Student: The target is a putative redox protein from Sphaerochaeta, annotated as a regulator of disulfide bond formation, or possibly one domain of it: MLEIDARGLSCPQPVIETKKVLDRKIEKVTVLVDNQAAYENVTRYAKAAKYEVAAEKDGDSWSLVLTKA

The starting design is a nanobody: QVQLQESGGGLVQAGGSLRLSCAASGRIDSNLDMGWFRQAPGKEREFVAAIRLSDGSTYDADSVKGRFAISRDNAKNTVYLQMNSLKPEDTAVYYCAAFVYLPGSRTLVRSAYWGQGTQVTVSS

A model of the two together, with the target as the first chain:
């Protein structure tokens, strides 16, 4: 599975890095984030880009599976 | 699930040539890139070359530019790395990958799929 590790990045960098990958219109990618703001912002961005978001929290991290709608 | 299988590695004298193949079993998202990385003992895995599946654009690392050429055969779902003018410093395990090539990005984008690797040894 293709994976973007955006943990340790401060706002807005997780969204910026996600955008770079989603602009390629790939079918599926997982994004790793480590704070609530990144989780909310990446989720909002991905949905606006027509991706479905499936989130799983593991400790202080989220795994966001983005699937092209 | 997609699996990548490399072939074509071996022992060759400096100045020689080899052609690596990477066959993908199953479907690959046509918006990905496929390409090659290599890892020499005691070094980090480094990018060698990539081809964009959507339009056939190719990208080469500076260290191999002019000597290696990446190509693909759409009918066979296979990517090739033609390696010419081989040098001892090209000795490494070569890995095929399906990934997103983002030059200049600081974000770690890990390949979803890696091959098992094929050894290339260039003797002087």

How does it sit?

Tutor: Every structure and outcome here is a computed prediction, untested by experiment. Numbering is sequential along each chain, not by an antibody scheme.

In the binder's CDR1, R27 and D33 form salt bridges with target E27 and R24, while D29 and N31 hydrogen-bond to the target backbone from R24 to E27. CDR3 pairs backbone to backbone with target M1, E3 and D5, and binder S105 and T107 hydrogen-bond to E17 on a target helix. This design is our first reference for comparing candidates.

Student: What does the replacement V109K in CDR3 do?

Tutor: It is predicted to improve binding, and becomes the reference. The valine only grazes target E3 and V21. The lysine rests against target D5 and makes a backbone hydrogen bond with E3, while binder T107 gains one with D5. A positive side chain plausibly suits this acidic strand, though no salt bridge appears for it.

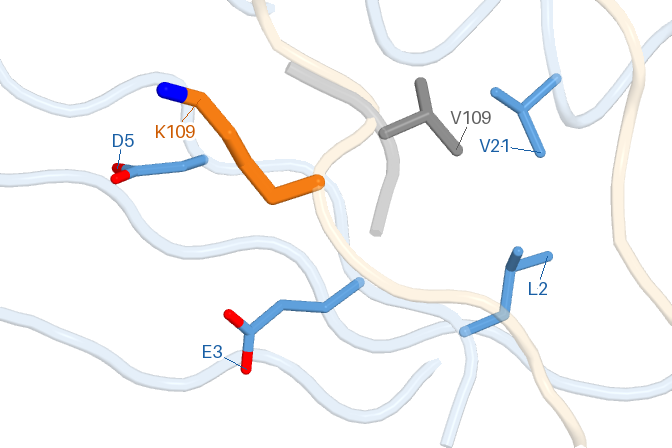
V109K near target L2, E3, D5 and V21, with the old side chain gray, the new one orange and target residues blue. Here and below, any dashes link polar atoms that lie close in one sampled model; the discussion ignores those that don't recur across predictions.

Student: And T107V, nearby?

Tutor: This candidate ranks about level, so the reference stays. Valine gives up threonine's hydrogen bond to target E17, but still touches E17, keeps the backbone bond with D5 and packs against I4. The hydroxyl seems dispensable.

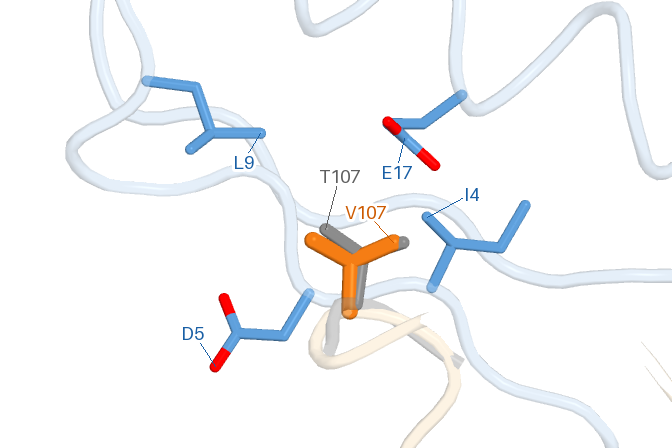
T107V beside target I4, D5, L9 and E17.

Student: What about D29Y in CDR1?

Tutor: It is predicted to impair binding severely. The aspartate lies against target E27 and hydrogen-bonds to its backbone, despite their matching charges. With tyrosine, the model cannot place the binder reliably, so a poor fit for the large ring is only a guess.

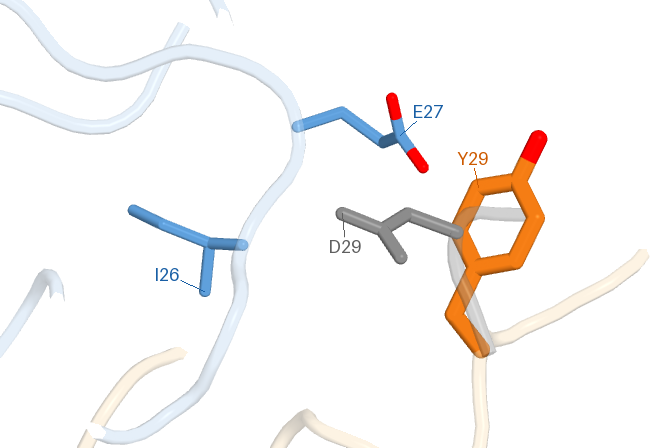
D29Y with target I26 and E27.

Student: How does R110L fare?

Tutor: Predicted binding is essentially unchanged, and we keep the arginine. It packs against target E3, whereas leucine turns to the nonpolar I4 and V21. The strand pairing slides too: binder K109 takes over target D5 from T107, and binder S111 pairs with E3. The two arrangements look comparably good.

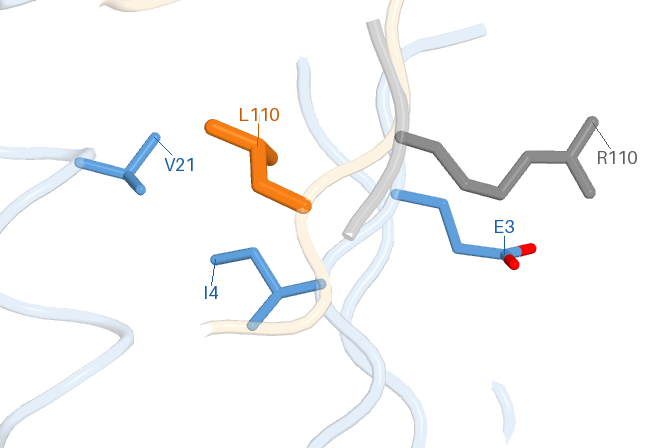
R110L near target E3, I4 and V21, with the old binder laid onto the new pose.

Student: What happens with S111A?

Tutor: It is predicted to stabilize the complex, so it joins K109 in the reference. Serine and alanine both merely brush target M1 and L2. The changes lie elsewhere: binder L102 and T107 gain packing on target V21 and I4, while binder V100 and L108 lose it on L2. The hydrogen bond to target E17 passes from binder T107 to S105. Perhaps alanine lets the loop settle differently.

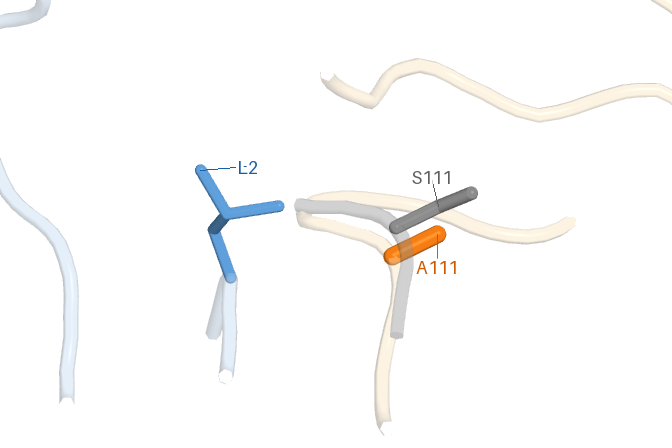
S111A next to target L2.

Student: And V100I?

Tutor: It makes little difference to the ranking, so valine stays. Both pack against target R24. Isoleucine also reaches target I26, but binder L102 loses its contact with target V21, which may cancel the gain.

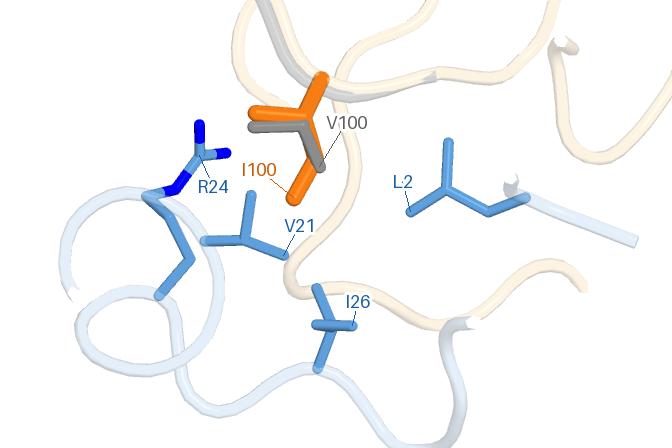
V100I among target L2, V21, R24 and I26.

Student: Back in CDR1, what does N31P do?

Tutor: This candidate is far less likely to bind, by the model. The asparagine makes hydrogen bonds involving target R24 and the K25 backbone, and packs against K25 and I26. The proline variant has no dependable pose. Proline lacks both the side-chain amide and a backbone NH, and it constrains the loop, any of which could matter.

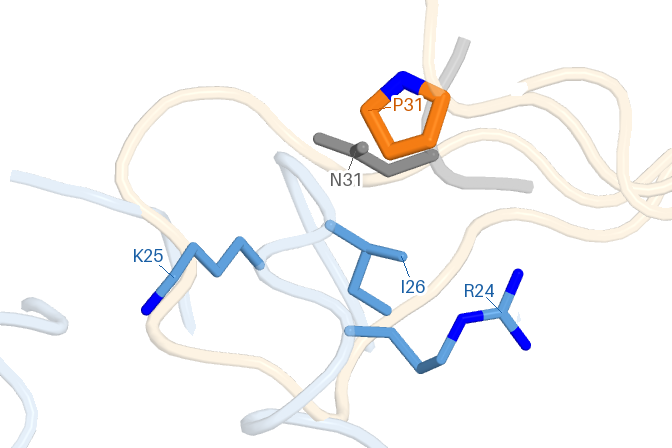
N31P by target R24, K25 and I26, with the variant laid onto the earlier design's pose.

Student: What about D33L?

Tutor: It ranks far worse. Leucine cannot replace the aspartate's salt bridge to target R24, and the binder's placement becomes uncertain. Binder R52 also lies against R24, so the acid may be needed to offset these neighboring positive charges.

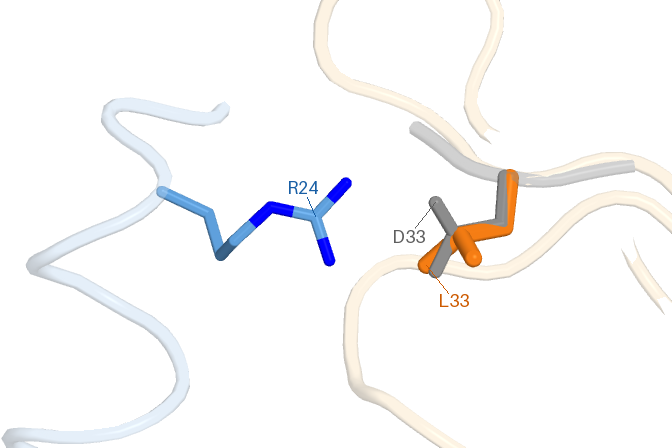
D33L facing target R24, with the variant laid onto the earlier design's pose.

Student: D29N keeps the shape and removes the charge. How does it do?

Tutor: It is predicted to diminish binding sharply. Asparagine loses the hydrogen bond to the target E27 backbone and hardly meets that residue. Binder R27 also loses its salt bridge to E27, and binder L32 its packing on target I26. The carboxylate may organize CDR1 in a way that outweighs any repulsion.

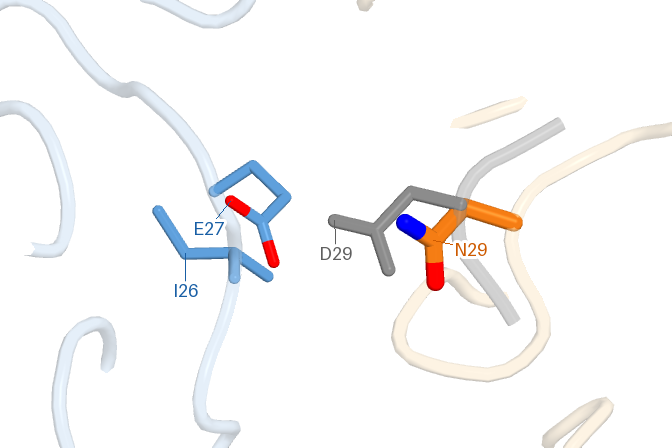
D29N alongside target I26 and E27.

Student: And F99I in CDR3?

Tutor: The prediction is a much less stable complex. The phenylalanine only skims target L2, yet with isoleucine no convincing pose emerges. Its target contacts don't explain this; the ring might support the binder's own loop.

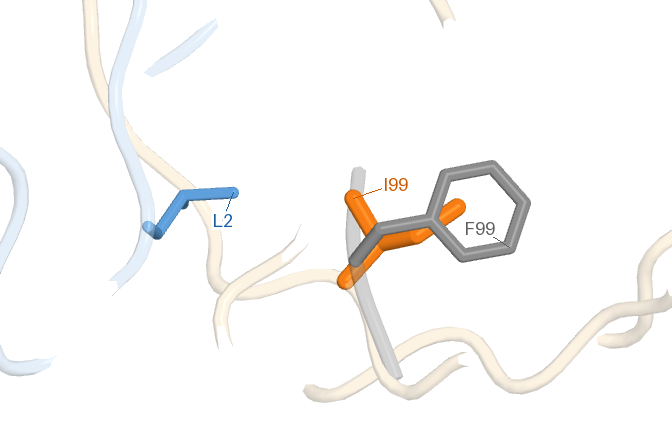
F99I near target L2, with the variant laid onto the earlier design's pose.

Student: What does L108G do?

Tutor: It too ranks far below the reference. Leucine lightly touches target L2, E3 and I4, while glycine makes no lasting contact. Binder N31, V100 and L102 also lose packing on target I26, R24 and V21, respectively. Glycine's flexibility, or the missing bulk, may loosen CDR3.

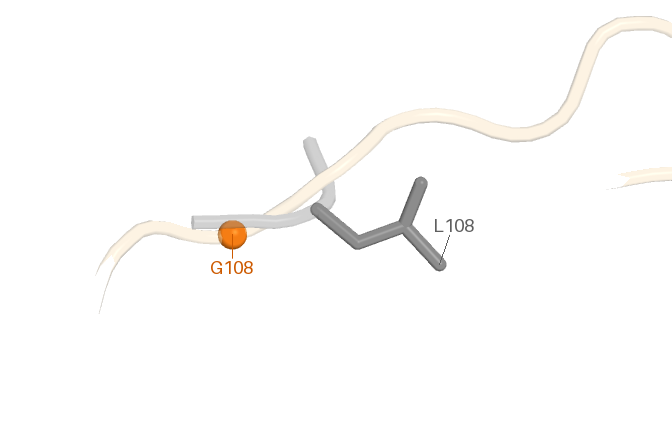
L108G, with the old binder laid onto the new pose and no target residue close enough to draw.

Student: What about D29G?

Tutor: Predicted binding falls steeply. Glycine keeps none of the aspartate's hold on target E27, the salt bridge from binder R27 disappears again, and binder N31 stops packing on target K25. Larger, similar-sized and smaller replacements all fare badly, which points to a need for aspartate's combination of charge and shape.

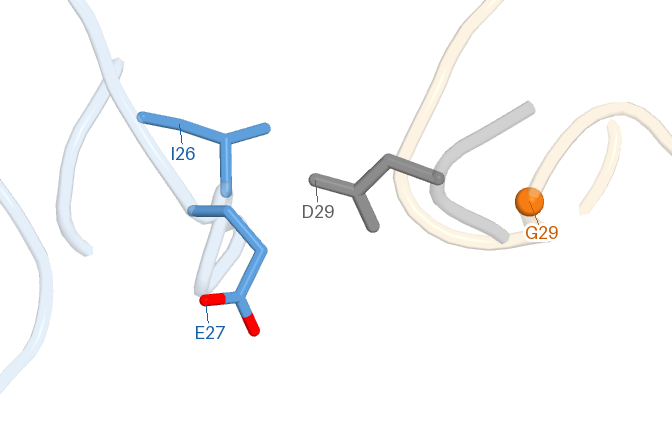
D29G with target I26 and E27.

Student: How does A111N compare?

Tutor: It is less likely to bind, by the model. Like alanine, asparagine scarcely reaches target M1 and L2, but binder L102, T107 and K109 lose packing on target V21, I4 and E3. Since alanine also outranks serine, a small nonpolar residue seems to suit this spot, probably indirectly.

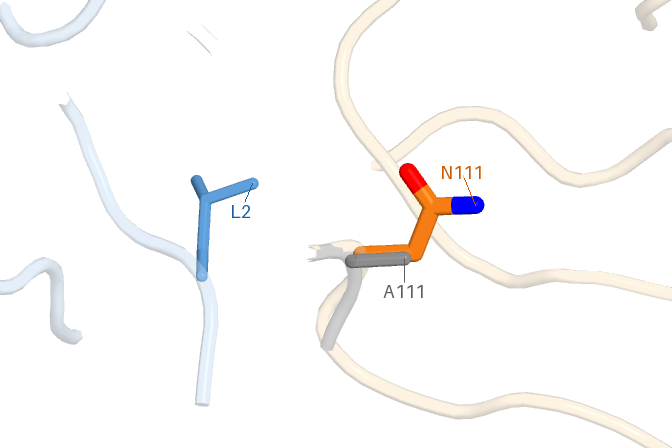
A111N next to target L2.

Student: And Y101D?

Tutor: This replacement is predicted to destabilize the complex greatly. Both residues make only glancing contact with target R24, so the new acid gains no salt bridge. Binder N31, R52 and T107 lose packing on target I26, R24 and I4. The tyrosine may brace the loops, although its own target contact reveals little.

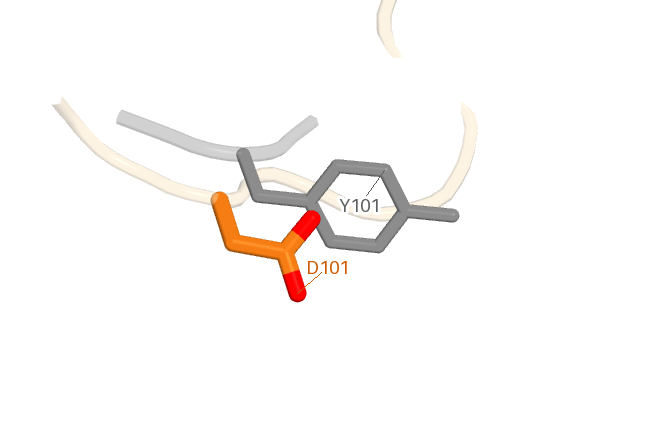
Y101D, with no target residue close enough to draw.

Student: What happens with V100M?

Tutor: It ranks worse. Methionine extends valine's contact with target R24 to L2, V21 and I26. However, binder T107 and K109 lose their backbone bonds to target D5 and E3, and binder L102 leaves target V21. Isoleucine is tolerated here, so the longer reach of methionine may be what disturbs the strand pairing.

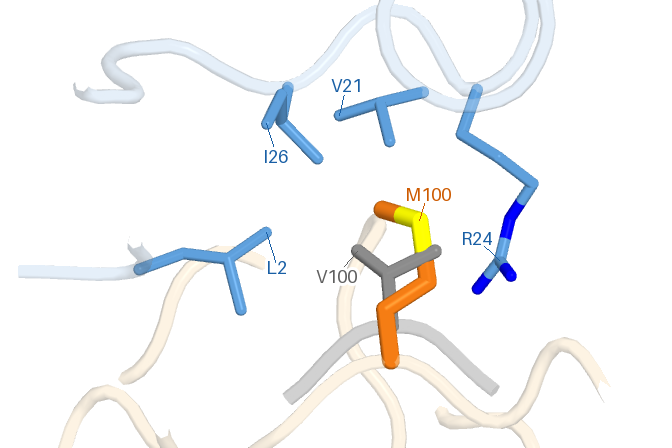
V100M among target L2, V21, R24 and I26.

Student: And R27V?

Tutor: It is predicted to impair binding. The arginine's salt bridge to target E27 goes, and valine finds no stable contact. Binder D29 loses its hydrogen bond and packing with E27 as well, suggesting that these two binder residues support each other.

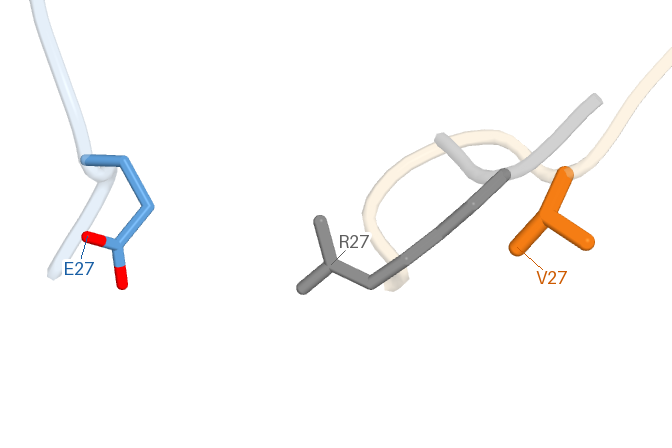
R27V near target E27.

Student: Which design comes out best overall?

Tutor: The one carrying V109K and S111A, which ranks far above the start and has a confidently predicted interface: QVQLQESGGGLVQAGGSLRLSCAASGRIDSNLDMGWFRQAPGKEREFVAAIRLSDGSTYDADSVKGRFAISRDNAKNTVYLQMNSLKPEDTAVYYCAAFVYLPGSRTLKRAAYWGQGTQVTVSS

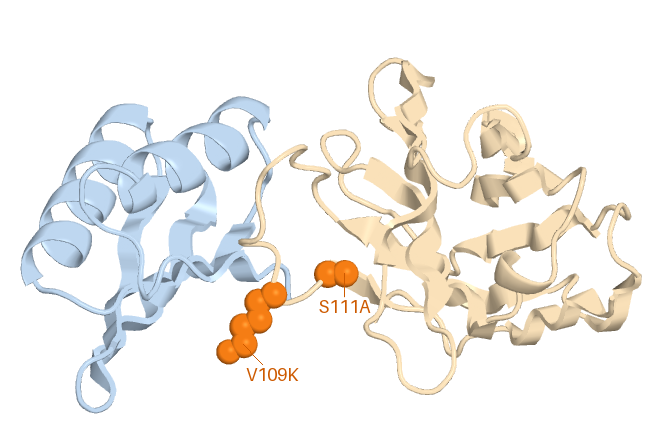
The final complex, with the target pale blue, the binder pale orange and the side chains that differ from the start as orange spheres.

Student: So what does this target want from a binder?

Tutor: The predictions favor a polar CDR1 fitted to the target's R24 to E27 stretch. That means binder R27 and D33 for salt bridges, aspartate at 29 despite the nearby like charge, and N31 for hydrogen bonds.

They also favor CDR3 pairing its backbone with target E3 and D5, with lysine at binder position 109 and a small nonpolar alanine at 111. Binder position 100 suits valine or isoleucine against target R24, while 107 tolerates valine and 110 leucine.

The predictions argue against removing CDR1's charges, putting proline at 31, or adding bulk that costs the strand pairing. They also favor keeping the large side chains of binder F99, Y101 and L108, even though these hardly contact the target.